# Side-chain changes in a minibinder for a bacterial HEAT repeat protein

The target is a bacterial HEAT repeat domain-containing protein, possibly a single domain of it.

Target sequence: MNTELAIQFLENHQPMPSDEDLSEKLIQTYDEIRRHFLKVPDKRCISLFLNSFGNIDGFGVYQLVEDVILQFQKEDVIPILIKTLKSDYYSVRYWCAMISANYPSLELLSTLKNLLYEDDFDIKAASLTSLSMYKFEETVEILKKYIEYEIDEELNADAKNILLTFK

Starting binder sequence: MEEYDEAFEEVVEYYIDLNAVLFPEIGDKERVRPWMKYALFQAKKIMRERAAEIGDGDPEEVEELIEEKVAELEEALEELIEEL

In silico complex, binder last:
């Protein structure tokens, strides 16, 4: 695997196909590229990986992508996450919301707050998961207001349980 | 109810087997916890889809079985985390 071929592959898959159209060969090549950038870090891969997520979970591979991202300073990652959390692609917003758990910051807080008001259970759950790591006073206010809004019993209970961990 | 139990157990086994591989690859107990939560939410979603495909069970009994299976999965994933 060559870095420029790996970059070219990622550039051609923004995002990857959905899992039902995803061949075993394609996801294996993607995972080889992930492993390549673990050995040979290149900052160009941050935006490429964060915009690469297709529906649903890449047969478990997308869960491992954060290992590549965590090699970089948060100052290189957070500005990209702010953009990808607003992506038109559902899968990009979802996986970047999960990865944001690793980057507690005031900078990401408003973007994660906005995700709590989407109509999708999984996006809301991913945002709550990340916000549970954001131990700020501002997060408490966000969660209290969300609890008043959210009628889904599971999401409401999750938010209440998260608040309990802040005290 | 046997058909539901078999379908839901397949989902439980799938996520146990998958995360028996993925959790050690991540290796950090704190980093795997969001992914355990993801697995539990996805498992419940898939169980509900399977239940809709079967289509003829008592909704309250089916939901109770789903909750039991999700609790089973959670316990197994916690054991995987503790072994890290």
């Amino acid at each position: 695997m060559n870095t420029e071929l790996a970059i070219q592959f990622l550039e051609n898959h923004q995002p990857m196909p959905s899992d039902e159209d995803l061949s075993e060969k394609l996801i294996q090549t993607y995972d080889e590229i992930r492993r390549h950038f673990l050995k040979v870090p290149d900052k160009r891969c941050i935006s490429l990986f964060l915009n690469s997520f297709g529906n649903i979970d890449g047969f478990g591979v997308y869960q491992l992508v954060e290992d590549v991202i965590l090699q970089f300073q948060k100052e290189d990652v957070i500005p990209i996450l702010i953009k990808t959390l607003k992506s038109d692609y559902y899968s990009v917003r979802y996986w970047c919301a999960m990865i944001s758990a690793n980057y507690p910051s005031l900078e990401l807080l408003s973007t994660l707050k906005n995700l709590l008001y989407e109509d999708d259970f999984d996006i809301k759950a991913a945002s709550l998961t990340s916000l549970s790591m954001y131990k700020f006073e501002e997060t408490v206010e966000i969660l209290k207001k969300y609890i008043e809004y959210e009628i889904d019993e599971e999401l409401n209970a999750d938010a209440k349980n998260i608040l309990l961990t802040f005290k | 109810m046997e058909e539901y139990d078999e379908a839901f157990e397949e989902v439980v086994e799938y996520y146990i087997d998958l995360n028996a591989v993925l959790f050690p690859e991540i290796g950090d107990k704190e980093r795997v916890r969001p992914w355990m939560k993801y697995a539990l939410f996805q498992a419940k979603k898939i169980m509900r889809e399977r239940a809709a495909e079967i289509g003829d069970g008592d909704p309250e009994e089916v939901e109770e079985l789903i909750e039991e299976k999700v609790a089973e999965l959670e316990e197994a994933l916690e054991e995987l985390i503790e072994e890290l």

Every structure and outcome here is a computed prediction, with nothing measured in a laboratory.

1. In silico, the Trp35Ser mutant's affinity falls far below that of the starting binder, which remains the current lead. In helix 2, Trp35 lies against the target's Gln63, Glu66, Trp95 and Met98 and hydrogen-bonds to Glu66. The mutant cannot be placed reliably on the target, probably because serine is too small to cover that surface.

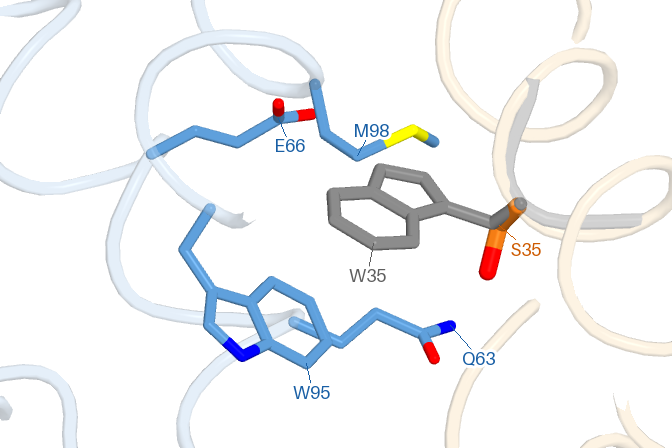
Trp35Ser overlaid on the earlier design's pose near target Gln63, Glu66, Trp95 and Met98, with the old side chain gray, the new one orange and target residues blue. Each close-up shows one of several predicted models, with close polar atoms joined by dashes; the discussion ignores those that don't recur across predictions.

2. Mutant Val21Arg/Ile26Pro/Phe41Arg is predicted to be a severely compromised binder. In the lead, Val21 has no lasting target contact, Ile26 grazes the target's Gln63 and Leu64, and Phe41 rests against its Phe121 and Ala125. No dependable binding mode emerges. Proline could distort helix 1 and arginine may suit Phe41's nonpolar patch poorly, but the effects cannot be separated.

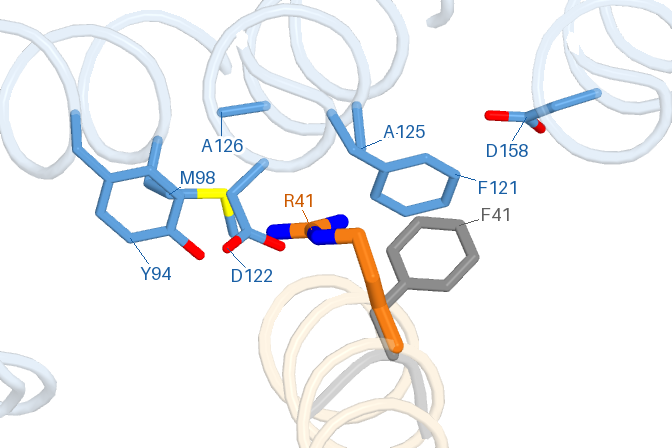
Phe41Arg overlaid on the earlier design's pose near target Phe121, Asp122 and Ala125.

3. The Lys37Arg change enhances predicted affinity, and this mutant becomes the current lead. Arginine keeps lysine's hydrogen bond to target Thr129 and salt bridge to Asp158, and also nestles against Thr129. Its broad, flat guanidinium group plausibly fits better here, even though binder Glu63 now sits near the similarly charged target Glu154.

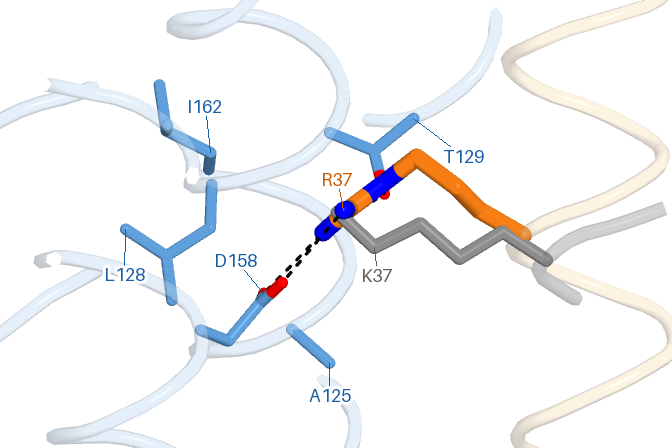
Lys37Arg with target Ala125, Leu128, Thr129, Asp158 and Ile162.

4. The binder with Gln42Lys is a weaker predicted hit than the current lead and is set aside. Gln42, in helix 2, only brushes the target's Tyr94 and Asp122, whereas lysine forms a salt bridge with Asp122. Binder Tyr38, Phe41 and Lys44 also gain contacts, and Glu63 no longer crowds target Glu154. These apparently helpful shifts do not explain the decline.

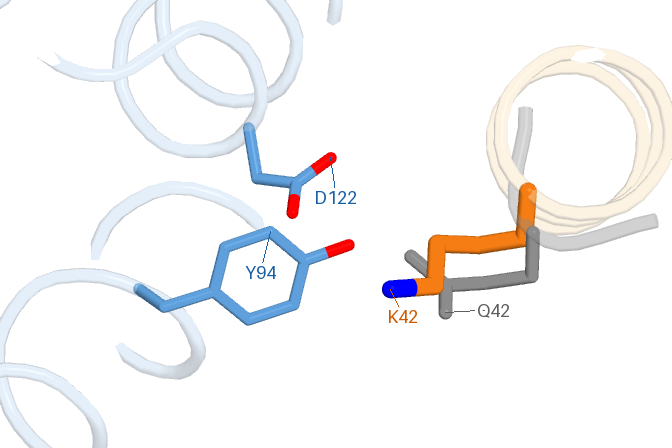
Gln42Lys with target Tyr94 and Asp122.

5. With Glu25Gln/Arg31His/Pro34Thr applied, binding is expected to be greatly reduced. In the lead, Glu25 pairs with the target's Arg34 and touches its Leu64. Binder Arg31 lies along target Glu66 and Leu70 and forms salt bridges with Glu66 and Asp67, while binder Pro34 sits against Ala101 and Thr129. The mutant's placement is uncertain, and no single change can be blamed.

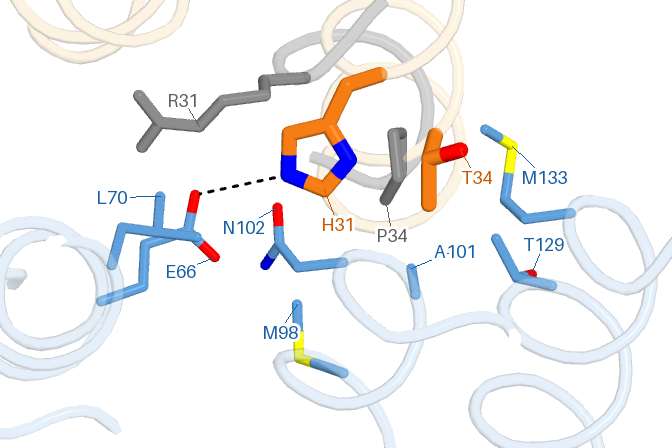
Arg31His and Pro34Thr with target Glu66, Leu70, Ala101 and Thr129.

6. The Leu22Tyr/Glu25Gly/Phe41Ile mutant's computed affinity declines relative to the current lead. Tyr22, in helix 1, keeps leucine's contacts with target Gln63 and Leu64 and adds hydrogen bonds to the Gln63 backbone and to Glu66. However, Gly25 gives up Arg34 and Leu64 on the target, and Ile41 hardly reaches Phe121 and Ala125. Together, the losses may outweigh the new bonds.

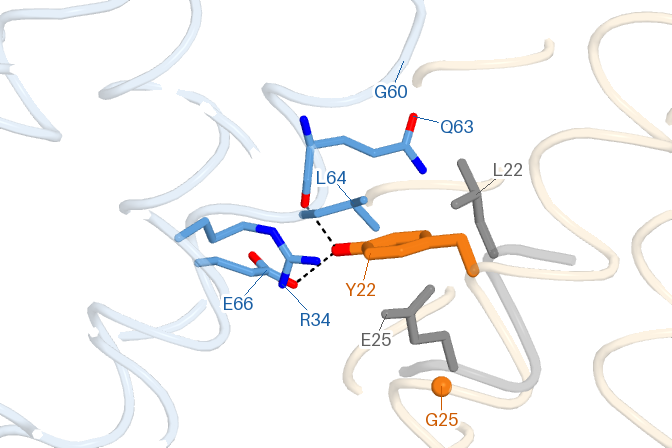
Leu22Tyr and Glu25Gly with target Arg34, Gly60, Gln63, Leu64 and Glu66.

7. Mutant Pro34Glu is modelled as a much poorer binder, with no convincing position on the target. Proline, early in helix 2, fits against target Ala101 and Thr129. Glutamate probably brings too much length and charge to this snug spot, and losing proline's rigidity may also matter.

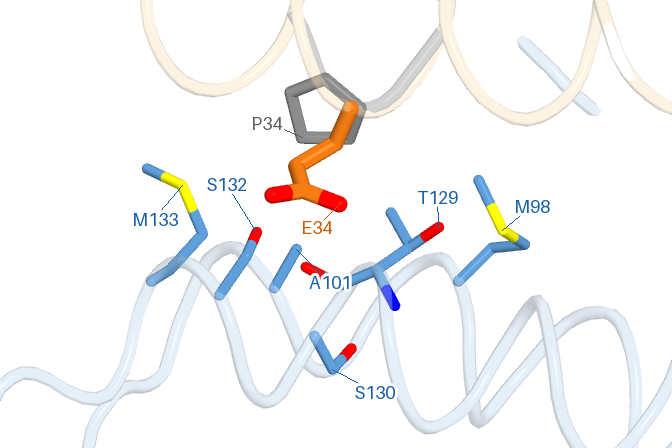
Pro34Glu overlaid on the earlier design's pose near target Met98, Ala101, Thr129 and Met133.

8. The Arg37Tyr change sharply reduces predicted affinity. Tyrosine holds no consistent target contact, forfeiting arginine's interactions with Thr129 and Asp158. Binder Glu63 is no longer close to target Glu154, but that evidently does not compensate. A stiff, neutral ring seems a poor substitute for a long, positive side chain.

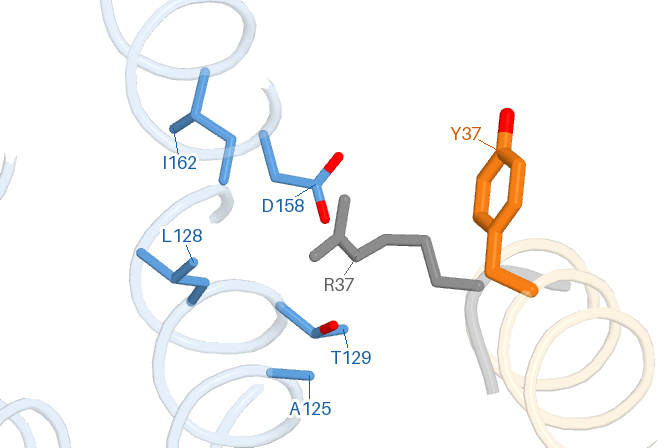
Arg37Tyr with target Ala125, Leu128, Thr129, Asp158 and Ile162.

9. The binder with Glu67Ala is a predicted hit comparable to the current lead, which stays unchanged. Alanine removes a helix 3 negative charge near target Glu154 and makes no steady contact itself. Elsewhere, binder Glu25 loses its salt bridge to target Arg34. The two effects may cancel, or both may be minor.

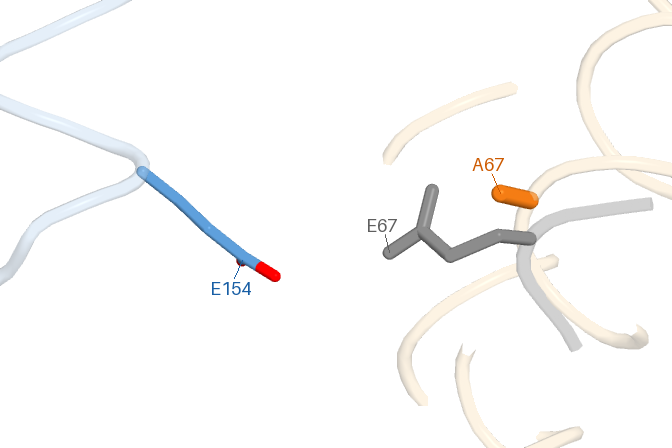
Glu67Ala with target Glu154.

10. With Arg37His applied, modelled binding is much weaker. Histidine preserves the hydrogen bond to target Thr129 but loses the close fit against it and the salt bridge to Asp158. Since lysine and arginine both reach Asp158, and histidine and tyrosine do not, length and positive charge appear to matter more than the hydrogen bond alone.

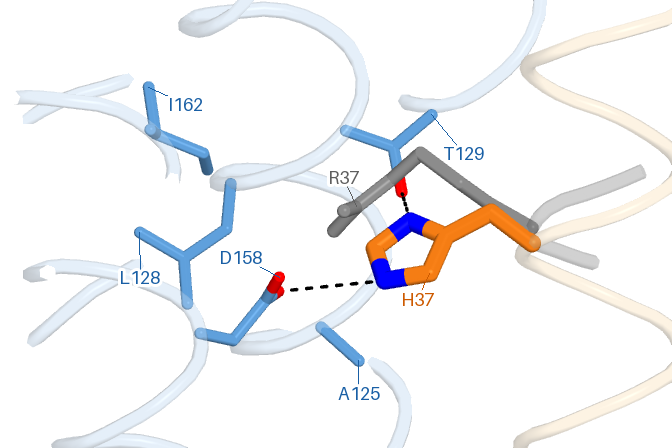
Arg37His with target Ala125, Leu128, Thr129, Asp158 and Ile162.

11. In silico, the Arg31Lys mutant's affinity drops steeply from that of the current lead. Lysine, in helix 2, still touches target Leu70, but it no longer lies along Glu66 or pairs with Glu66 and Asp67. Charge alone thus seems insufficient. Arginine's reach and forked tip probably let it engage both acidic residues at once.

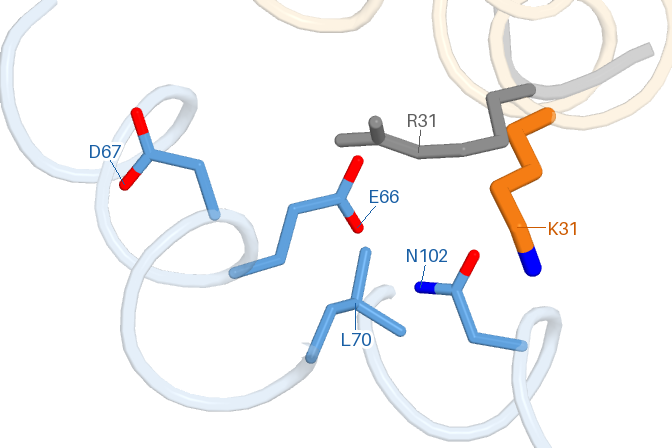
Arg31Lys with target Glu66, Asp67, Leu70 and Asn102.

12. Mutant Tyr38Ala/Gln42Lys/Lys44Arg is predicted to be an improved binder and becomes the current lead, with Arg37 retained. Ala38 trades tyrosine's contacts with target Tyr94 and Trp95 for one with Met98. Lys42 settles against Tyr94 and pairs with Asp122, while Arg44 keeps the salt bridge to target Glu154 and now lies along that side chain. Binder Phe41 extends its contacts to Glu154 and Asp158, and binder Glu63 is no longer near Glu154. Gln42Lys alone was unfavorable, so its effect may depend on its neighbors, perhaps on room freed by the smaller Ala38. The gain can be credited only to the combination.

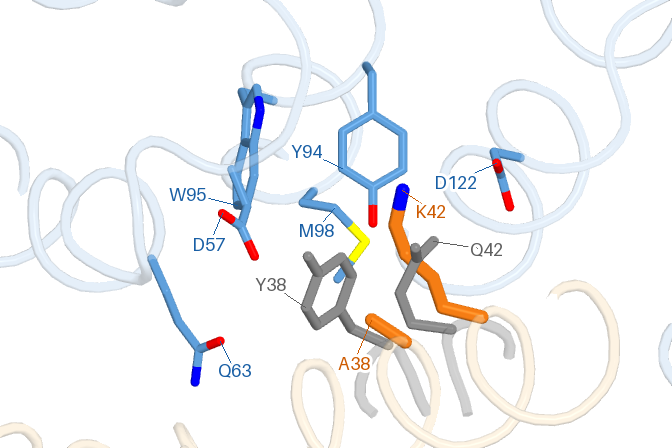
Tyr38Ala and Gln42Lys with target Tyr94, Trp95, Met98 and Asp122.

13. The Glu25Leu change is about neutral for predicted affinity and is not carried forward. In the current lead, Glu25 of helix 1 touches target Leu64 without pairing with Arg34. Leucine makes the same contact, suggesting that the negative charge is dispensable here.

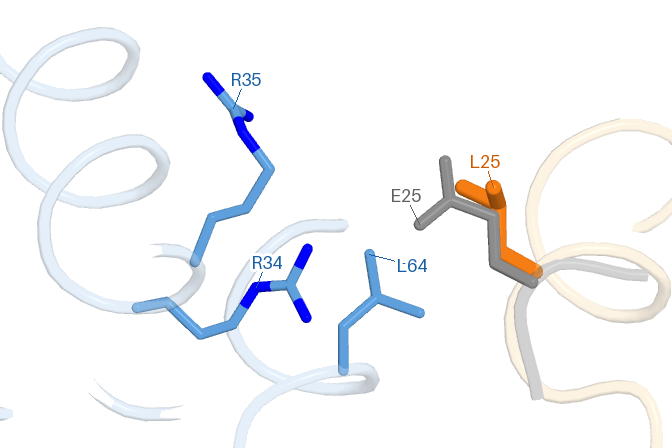
Glu25Leu with target Arg34, Arg35 and Leu64.

14. The binder with Arg31Ser is a far weaker predicted hit than the current lead. Serine only skims target Glu66 and Asn102, and both the salt bridges and the Leu70 contact disappear. As with lysine, failure to pair with Glu66 and Asp67 is the likely cost.

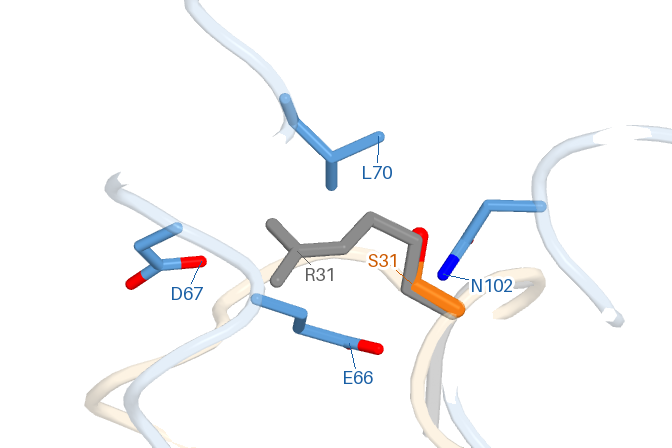
Arg31Ser with target Glu66, Asp67, Leu70 and Asn102.

15. With Phe23Met/Arg31Lys/Phe41Glu applied, predicted binding falls sharply, and the complex has no trustworthy arrangement. Phe23, in helix 1, makes only glancing contact with target Gln63. Glu41 would replace the ring against Phe121 and Ala125 with a negative charge near target Glu154 and Asp158. That looks unfavorable, but Arg31Lys was already very costly alone and could account for the result.

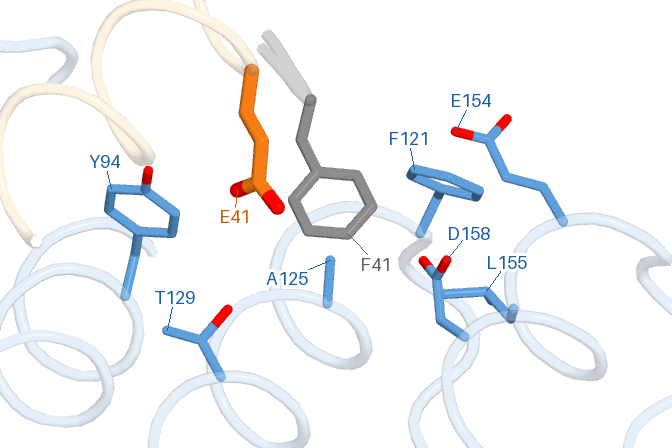
Phe41Glu with target Phe121, Ala125, Glu154 and Asp158.

16. The Leu18Val/Phe23Tyr/Arg31Glu mutant's computed affinity is far below the current lead's, and its position on the target is unresolved. Leu18 and Phe23 lie at the fringe of the interface, just brushing target Gly60 and Gln63, respectively. Reversing the charge that faces target Glu66 and Asp67 is the likeliest cause, although this mutant does not isolate it.

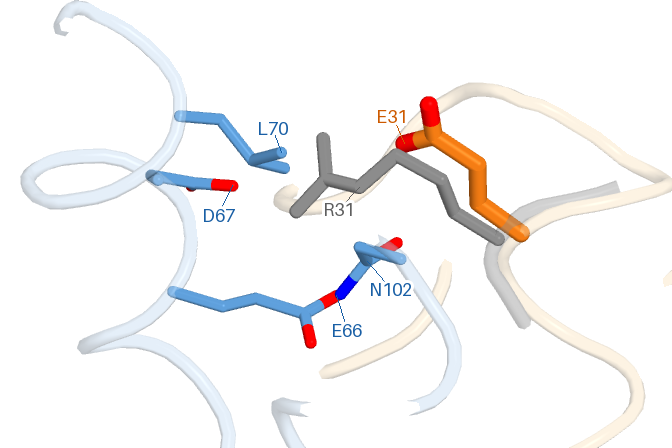
Arg31Glu overlaid on the earlier design's pose near target Glu66, Asp67, Leu70 and Asn102.

17. Mutant Leu22Met/Arg31Leu/Phe41Ile is modelled as a greatly weakened binder. Met22 reproduces leucine's contacts with target Gly60, Gln63 and Leu64, but Leu31 keeps only Leu70 and forms no salt bridge. Ile41 retains Phe121 and Ala125 while losing Glu154 and Asp158, and binder Arg44 fits less closely against Glu154. The loss of Arg31 fits the earlier pattern, though the other changes may contribute.

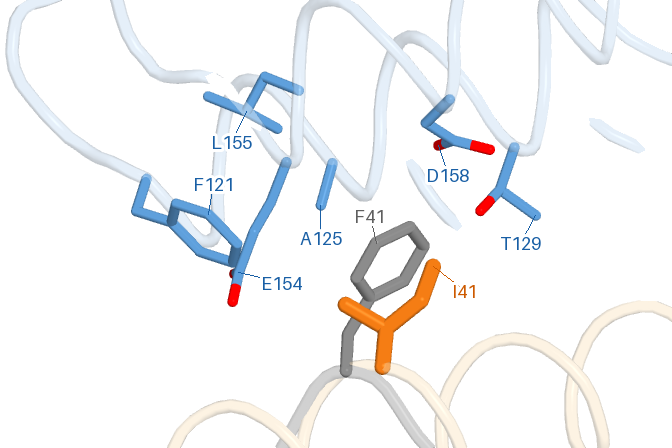
Phe41Ile with target Phe121, Ala125, Glu154 and Asp158.

The best design overall is mutant 12, carrying Lys37Arg/Tyr38Ala/Gln42Lys/Lys44Arg. It is predicted to bind far better than the starting binder, with a confidently modelled interface.

Final binder sequence: MEEYDEAFEEVVEYYIDLNAVLFPEIGDKERVRPWMRAALFKARKIMRERAAEIGDGDPEEVEELIEEKVAELEEALEELIEEL

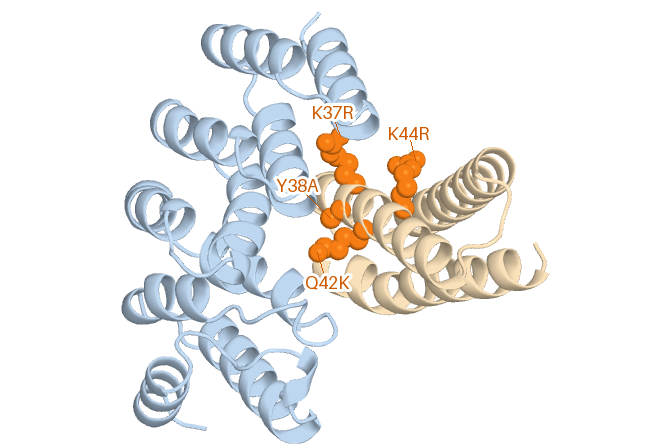
The final complex, with the target pale blue, the binder pale orange and side chains that differ from the start as orange spheres.

Against this target, the predictions favor a helix 2 that combines close-fitting anchors with long, positive side chains facing acidic residues. They favor Trp35 spanning target Gln63, Glu66, Trp95 and Met98, and a compact Pro34 against Ala101 and Thr129. Arginine is preferred at binder position 31, for target Glu66 and Asp67, and at 37, for Thr129 and Asp158. Phe41 covers target Phe121 and Ala125 and is worth keeping, although it was never changed alone.

Ala38, Lys42 and Arg44 are favored as a set, meeting the target's Met98, Asp122 and Glu154, while binder Lys45 and Arg48 add salt bridges to Asp122 and Glu154. In helix 1, Asn19 hydrogen-bonds to target Gln63 and Leu22 covers Gly60, Gln63 and Leu64. There is some latitude at binder position 25, which accepts leucine, and at 67, which accepts alanine.

The predictions argue against replacing Arg31, even with lysine, and against serine at 35, glutamate at 34, or tyrosine or histidine at 37. They also caution against judging a change by a new salt bridge alone, since Lys42 forms one in both a poorer design and a better one.